# Mutating a minibinder against a methyltransferase family protein

The target is a methyltransferase family protein from Alphaproteobacteria, or possibly one domain of it.

Target sequence: MTDDLDDLRRKLAILSEITDAHNRPSAGALASIARDFDFVRLNTKFFGYELAHRIAQELPDPAATRASIVGLKSKPSTQTDLESDWAAHWIRELHIARIMHRKIWEVCFLLQALHESDLLKPGTRGIGFGVGTEAIPSYLASRGVEVTVTDLPPSSQAAQGWLRTNQWAEGADKLFYPDLVSREDFDRNILFRFEDMNAISPDLEAYDFCWSLCALEHLGSIAKGLAFIENSMATVRPGGIVVHTTEFNFLNDRETIDNWSTVLFQRSHFVEIAARLEAKGHKVKPLDFNVGRKPMDRFIDLPPYLHQMSPEAQRWWGGDERHIKLSIDGFACTCFGLIAEKGQA

Starting binder: GKKEKLRALQEEAEEARKTAKDPEVLMLFAFLNIILDDTIENGLTAEVIKKMNRLADRMLTYATYAPDSQLPYVKAITDILKGIIAIFQ

Structure prediction before any mutation:
Amino acid sequence: MTDDLDDLRRKLAILSEITDAHNRPSAGALASIARDFDFVRLNTKFFGYELAHRIAQELPDPAATRASIVGLKSKPSTQTDLESDWAAHWIRELHIARIMHRKIWEVCFLLQALHESDLLKPGTRGIGFGVGTEAIPSYLASRGVEVTVTDLPPSSQAAQGWLRTNQWAEGADKLFYPDLVSREDFDRNILFRFEDMNAISPDLEAYDFCWSLCALEHLGSIAKGLAFIENSMATVRPGGIVVHTTEFNFLNDRETIDNWSTVLFQRSHFVEIAARLEAKGHKVKPLDFNVGRKPMDRFIDLPPYLHQMSPEAQRWWGGDERHIKLSIDGFACTCFGLIAEKGQA
Amino acid sequence: GKKEKLRALQEEAEEARKTAKDPEVLMLFAFLNIILDDTIENGLTAEVIKKMNRLADRMLTYATYAPDSQLPYVKAITDILKGIIAIFQ
């Protein structure tokens, strides 16, 4: 406490000098915040993105046009996965660019998990939580999967935080991707409803699968995020699966972010939730905590990120975001995907 | 007492926030409000000080690339954080 308070006072003293007594910007204070550090940050981001771009350009044309079974585990995003034939298949199916980005990994991970459970076929029913403007519902609908898509209502208290990040779904039309699905199939197979991930409605049951992509870390605490994973098991039938991705603080298991607008899960939290699910008779795909050692696994991106940038900053910066690992509030983070099967009990 | 003074700082934060349009600044004010709510409920705990440090770190980073027009918002938040500490001295 005393050391933390001393640290805080030093930071506030620096911040107090960014304007003069008349609330005007102080050129001297801006220089003392180290404008050269800003250039180090920008150079690091630029060269990381350029390296990611060049690595992706050197990959062979996706060789696999067929889906495959690779024994997918519960695991973090890695460069090796994004370079794999199995990820290339889903990138082609989604008609997206092959880039070294954690969001590409998340959608590939989800589709691979569903494929390995034979769920990408007509007659399958799925439910998604916290779905923003993802292409996943359109793709699933094109495969004959019936999809319930959920997000928070605009008037909810949690929605106020999400509105600031501009991640809200603006009705079902934002989910329509005409290059993936016909309007007829989309309208036939997609149902939208508002749902609170902290209080899943009990009528949401008997789905073949459930998913969420980087949503559960925004539920207010680590405990609430873990509770959602556990409660989401109630939405699927025996033998059905849940697939969730979230933020993984991977460098140590000592300190993290909890009770905040975005919380960061540690290895011990994934071990805990896997044990809790298995104690209830569910099966969790083995936990693999290998974050990879390739260049894009070791490049840790720095803020600002695209969703944080003003339009002015975006014009000045000009770069295309390409990262697998990034800093969130000073912690090294990547996506972690968890796959669980509901017990037959 | 202390809760009255803290609520006055919360009103000051809301007034400063009203003119903000930059997404980063709006997020900084949201974090400040989380800190104020926690402090009103629980006092200046070790957890609150950690949250204040987290916000200060984010503001130091933002100041390195923020447009000059946004720096007064960072200063306003800084002053409110200093005010919280002063209430508990």

All structures and outcomes are computed rather than measured, with each effect resting on a structure prediction model's interface score.

## Asp22Asn, Thr61Val and Gly83Ser

Problem: What comes of neutralizing a binder loop with Asp22Asn, plus Thr61Val in helix 3 and Gly83Ser in helix 4?

Solution: Predicted binding is essentially unchanged. Neither design can be placed reliably on the target, so there are no contacts to compare. The starting design remains the parent, the sequence that further mutations build on.

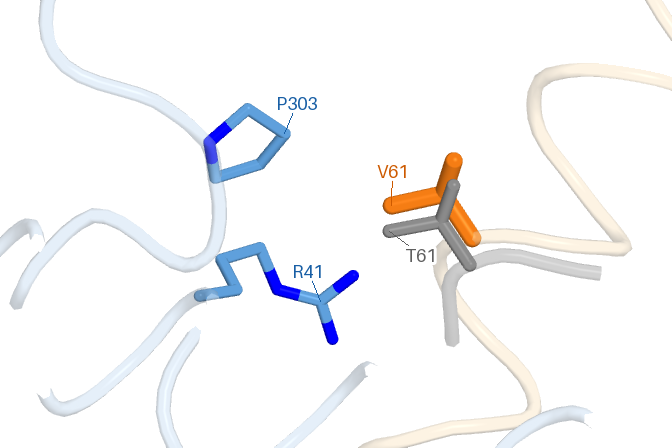
Thr61Val with target Arg41 and Pro303, showing the old side chain in gray, the new one in orange and target residues in blue. Only one of the repeated predictions is pictured each time, with dashes for its possible hydrogen bonds; the text counts only contacts that most of the models share.

## Phe31Asn

Problem: What happens when Phe31Asn replaces an aromatic ring in helix 2 with a small amide?

Solution: Predicted binding is greatly improved. The binder now adopts a credible pose, with its Asn31 lying against target Trp260 and hydrogen bonding to both the backbone and side chain of target Ser261. An amide can donate and accept hydrogen bonds, which probably suits this loop better than a bulky ring. This variant becomes the parent.

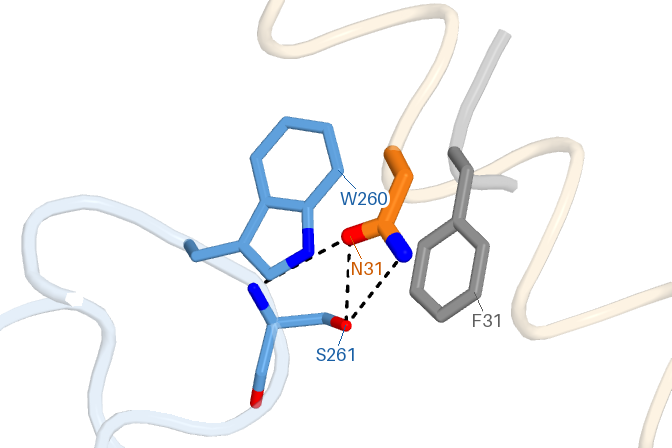
Phe31Asn with target Trp260 and Ser261.

## Lys21Ser, Ile49Leu and Leu71Phe

Problem: How does the loop mutation Lys21Ser fare alongside two hydrophobic swaps, Ile49Leu and Leu71Phe?

Solution: The variant is about level by the score, so the parent stays. In helix 3, Leu49 meets the same target residues as isoleucine: Met1, Asp4 and Leu5. Position 71 in helix 4 trades target Ile18, Pro25 and Leu30 for Thr19, while binder Ser21 only grazes the target.

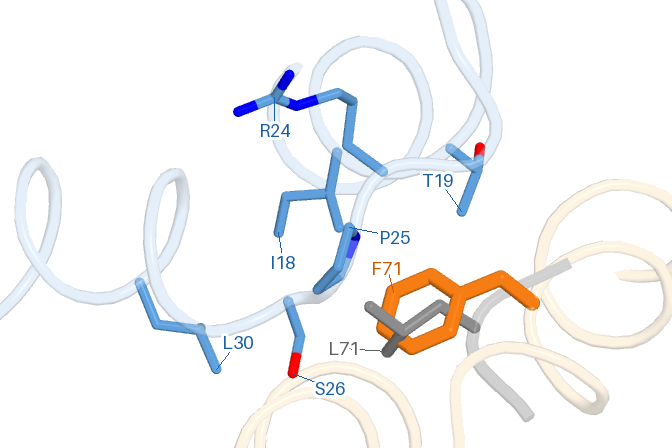
Leu71Phe with target residues including Ile18, Thr19, Pro25 and Leu30.

## Lys51Val, Arg58Ile and Leu60Tyr

Problem: What if helix 3 sheds two positive charges through Lys51Val and Arg58Ile, and gains a ring through Leu60Tyr?

Solution: The trio is predicted to destabilize the complex severely, leaving no reliable pose. In the parent, which is kept, Lys51 rests on target Trp260, Arg58 forms a salt bridge with target Asp329, and Leu60 nestles against target Lys11, Ile14 and Leu15. Lost charge pairing or crowding could each contribute.

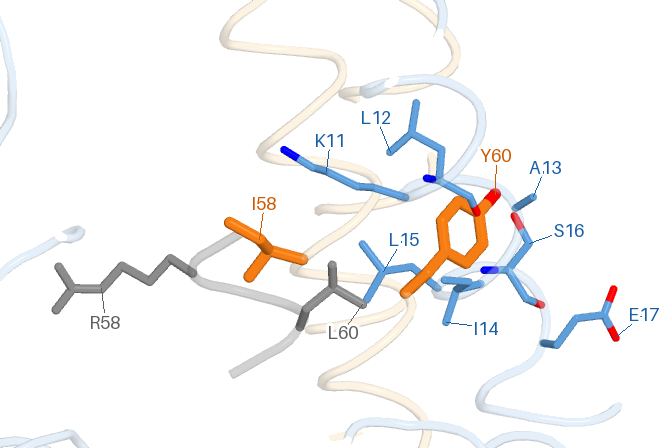
Leu60Tyr and Arg58Ile laid onto the parent's pose, with target Lys11 through Glu17.

## Asp22His, Asn53His and Ala63Val

Problem: What do Asp22His in the loop and Asn53His and Ala63Val in helix 3 do together?

Solution: This variant outperforms the parent in silico and replaces it. Binder His53 keeps asparagine's contacts with target Asp4, Leu8 and Lys11, adding a hydrogen bond to the Asp4 side chain and packing against Asp7 and Lys11. Where Ala63 only brushes the target, Val63 sits against target Leu15 and Ile18. Binder residue 22 stays peripheral. Fuller packing along the target helix is a plausible cause, though no mutation is tested alone.

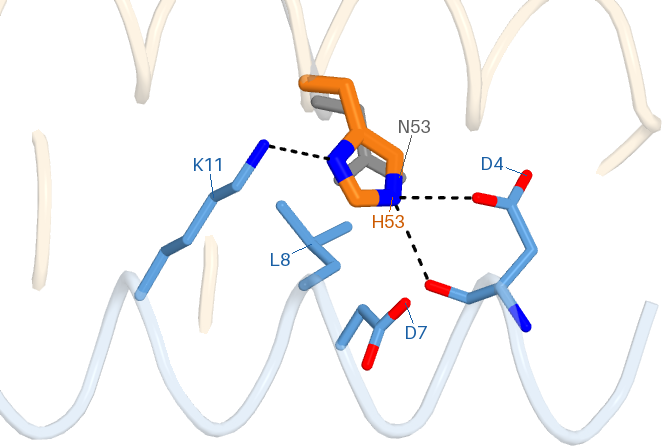
Asn53His with target Asp4, Asp7, Leu8 and Lys11.

## Tyr62Phe

Problem: Does removing one hydroxyl from helix 3 with Tyr62Phe matter?

Solution: Predicted binding is reduced, so tyrosine stays. Tyr62 leans on target Gln308, whereas Phe62 finds no lasting partner. Nearby, binder Val63 loses target Leu15 and Ile18, and binder Tyr65 loses target Leu42. The hydroxyl may help seat this stretch of helix.

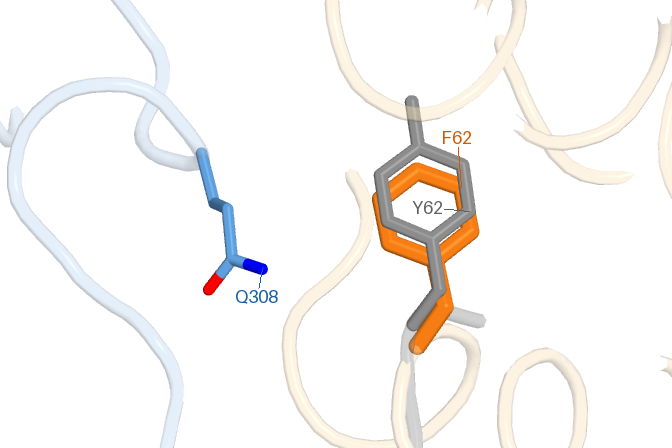
Tyr62Phe with target Gln308.

## Asn31Asp

Problem: How does the binder respond to Asn31Asp, which keeps the shape but adds a negative charge?

Solution: The variant is inferior by the score and is dropped. Asp31 still contacts target Trp260 and the Ser261 side chain, but here lacks the hydrogen bond to the Ser261 backbone, and some helix 3 packing is lost. A neutral amide may be easier to bury at this spot than a carboxylate.

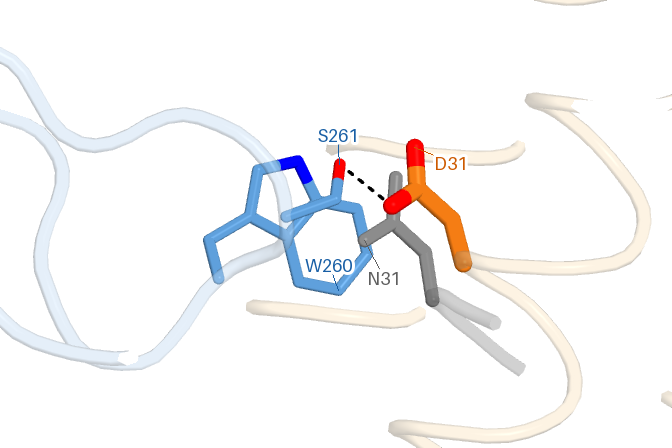
Asn31Asp with target Trp260 and Ser261.

## Glu11Lys, Val25Thr and Leu28Asn

Problem: What follows from reversing a helix 1 charge with Glu11Lys while Val25Thr and Leu28Asn make helix 2 more polar?

Solution: The combination underperforms in silico, and the parent stands. None of these positions holds a steady target contact before or after. Binder Tyr62, Val63 and Tyr65 each lose a partner, but the contacts do not explain why.

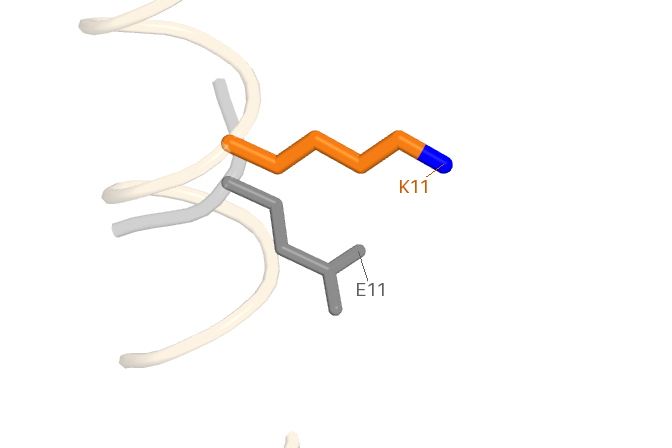
Glu11Lys, with no target residue close enough to draw.

## Arg58Tyr

Problem: What does Arg58Tyr do by exchanging a helix 3 charge for a polar aromatic ring?

Solution: It is predicted to destabilize the complex, so arginine is retained. Tyr58 gains a hydrogen bond to target Gln308 but gives up the salt bridge to target Asp329. Binder Glu24 also loses its hydrogen bond to Gln308, and binder Tyr62 its packing there. The new bond apparently cannot repay these losses.

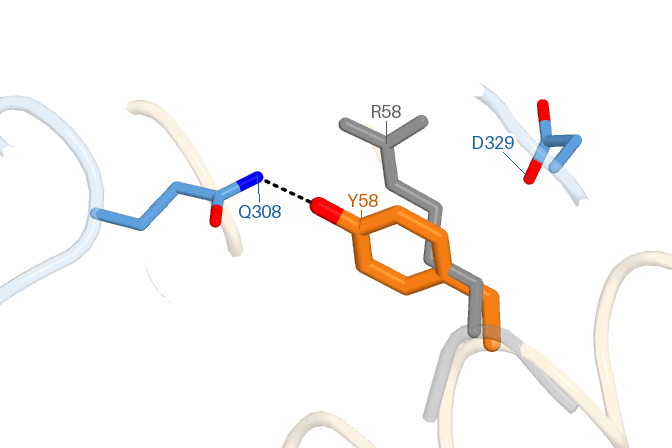
Arg58Tyr with target Gln308 and Asp329.

## Asn31Thr and Ile34Tyr

Problem: How do Asn31Thr and Ile34Tyr, a turn apart in helix 2, affect the complex?

Solution: Predicted binding is sharply reduced, with no dependable pose, and the pair is discarded. Both parent residues touch target Trp260. Threonine may fail to reproduce the amide's bonds to target Ser261, or tyrosine may crowd the loop; this variant cannot separate the two.

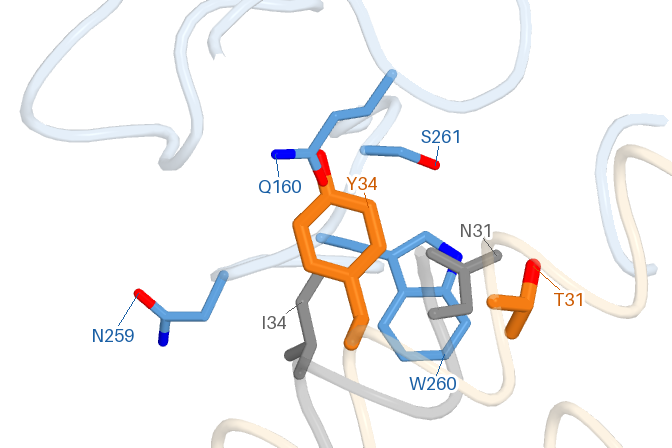
Ile34Tyr and Asn31Thr with target Gln160, Asn259, Trp260 and Ser261.

## Leu28Asn and Ala30Glu

Problem: What happens when Leu28Asn returns, now paired with Ala30Glu in helix 2?

Solution: The pair is superior by the score and is carried forward. Ala30 only skims target Gly161, while the longer Glu30 packs against target Ser261. Asn28, like leucine, has no steady partner. Farther away, target Arg24 gains hydrogen bonds to the backbones of binder Val63 and Ala66 and a salt bridge to binder Asp68, though some nearby packing is lost. These gains may explain the result, but neither mutation can claim it alone.

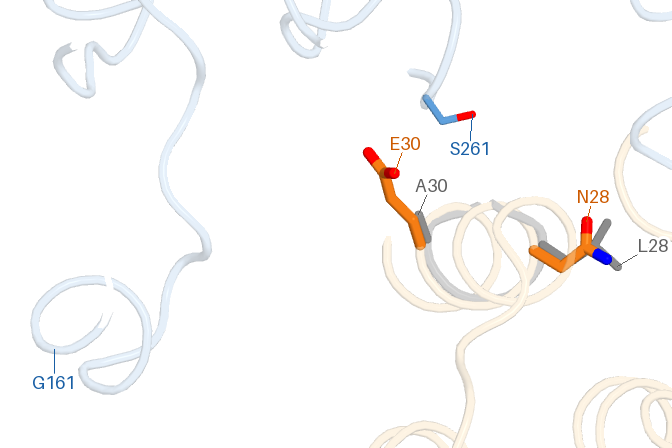
Ala30Glu and Leu28Asn with target Gly161 and Ser261.

## Thr64Val

Problem: What is the effect of Thr64Val, which swaps a hydroxyl for a methyl in helix 3?

Solution: Predicted binding is about the same, and the parent keeps threonine. Val64 turns glancing contacts into packing against target Ile33 and Ala34, but the binder's two backbone hydrogen bonds to target Arg24 disappear, as does a contact with target Pro304. Gains and losses may cancel.

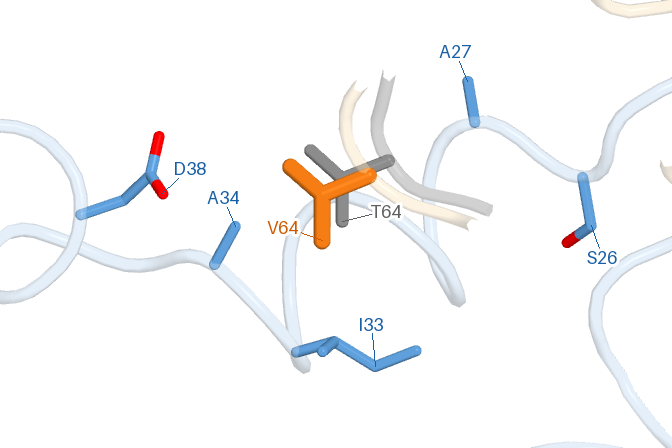
Thr64Val with target Ser26, Ala27, Ile33, Ala34 and Asp38.

## Ile49Val, Arg58Lys and Val63Ala

Problem: How does helix 3 handle three smaller side chains, from Ile49Val, Arg58Lys and Val63Ala?

Solution: In silico, the variant underperforms and is set aside. Lys58 preserves the salt bridge to target Asp329, and Val49 shifts from target Met1 to Asp4 and Leu5. Ala63 loses target Leu15 and Arg24 and scarcely reaches Ile18. That thinner packing is a reasonable suspect, though it is not isolated.

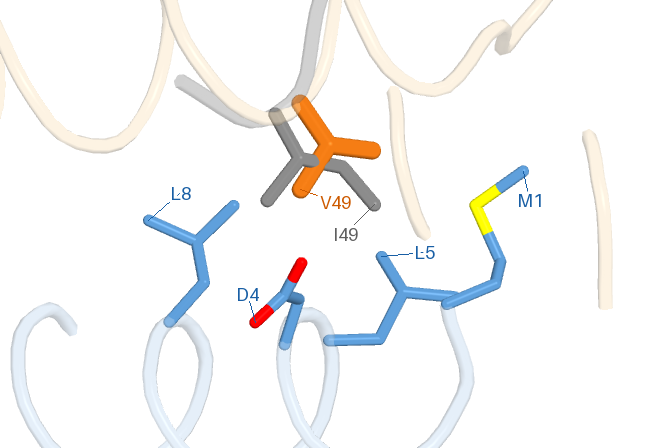
Ile49Val with target Met1, Asp4, Leu5 and Leu8.

## Asn31Asp, His53Asn and Gln89Val

Problem: What results from combining Asn31Asp with the reversion His53Asn and Gln89Val at the binder's C-terminus?

Solution: Together they are predicted to destabilize the complex, so none is kept. Asn53 gives up histidine's extra contacts with target Asp4, Asp7 and Lys11, and binder residue 89 remains marginal. Asp31 makes both hydrogen bonds to target Ser261 this time, suggesting that any cost of aspartate lies more in its charge than in a missing bond.

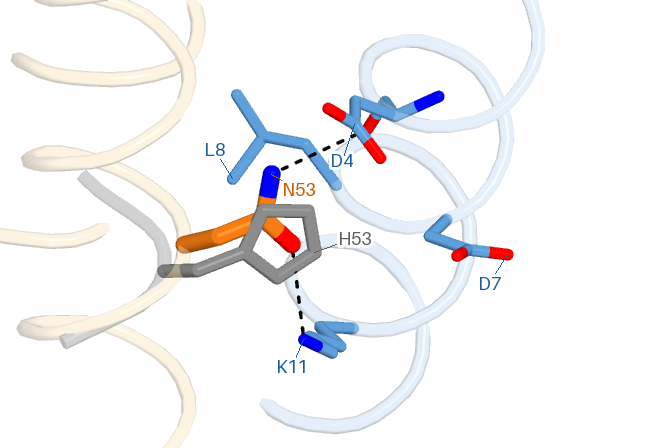
His53Asn with target Asp4, Asp7, Leu8 and Lys11.

## Ile34Gly, Lys50Phe and Arg58Val

Problem: What do Ile34Gly in helix 2 and Lys50Phe and Arg58Val in helix 3 bring?

Solution: By the score, the variant is far inferior, and the parent stays. No trustworthy pose emerges. The mutations remove side chains that pack against target Trp260 and pair with target Glu255 and Asp329, and glycine may also loosen the helix. Their separate effects are unknown.

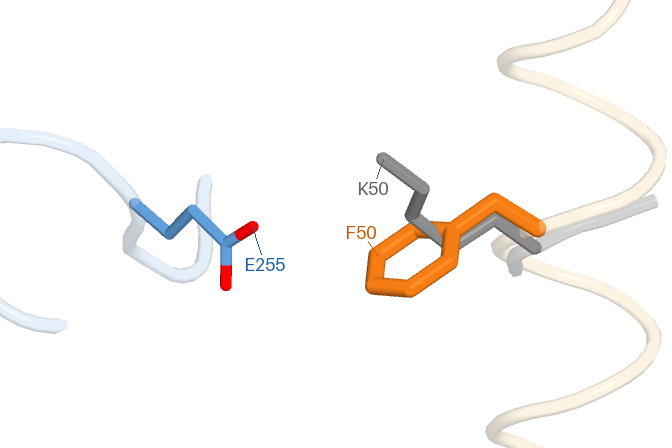
Lys50Phe with target Glu255.

## The resulting design

The best design is the variant that adds Leu28Asn and Ala30Glu to the inherited Phe31Asn, Asp22His, Asn53His and Ala63Val. It far outperforms the start in silico and has a confidently predicted interface.

Final sequence: GKKEKLRALQEEAEEARKTAKHPEVLMNFENLNIILDDTIENGLTAEVIKKMHRLADRMLTYVTYAPDSQLPYVKAITDILKGIIAIFQ

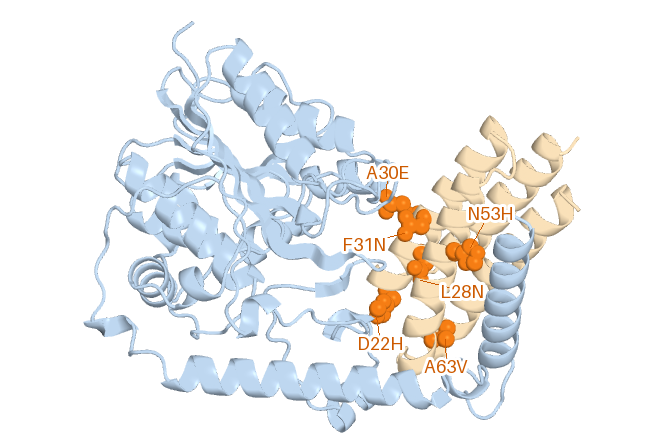
The final complex, with the target in pale blue, the binder in pale orange and side chains that differ from the start as orange spheres.

## What this target wants from a binder

The predictions favor a neutral amide at binder position 31, bonding to target Ser261, with binder Ile34, Ile35, Lys51 and Leu55 gathered around target Trp260.

Along the target's N-terminal helix, they favor histidine at binder position 53 and hydrophobic packing from binder Met52, Met59, Leu60, Val63 and Ile85, although none is tested singly. Binder Tyr62 is preferred beside target Gln308. Complementary charges complete the modelled interface: binder Lys50, Asp57, Arg58, Asp68 and Lys75 pair with target Glu255, Lys11, Asp329, Arg24 and Asp20, respectively.

Single mutations argue against phenylalanine or aspartate at binder position 31, phenylalanine at 62 and tyrosine at 58. The steepest predicted losses come from combinations that alter a binder residue touching target Trp260 while also replacing a hydrogen bond or salt bridge partner, so those are the changes most worth avoiding.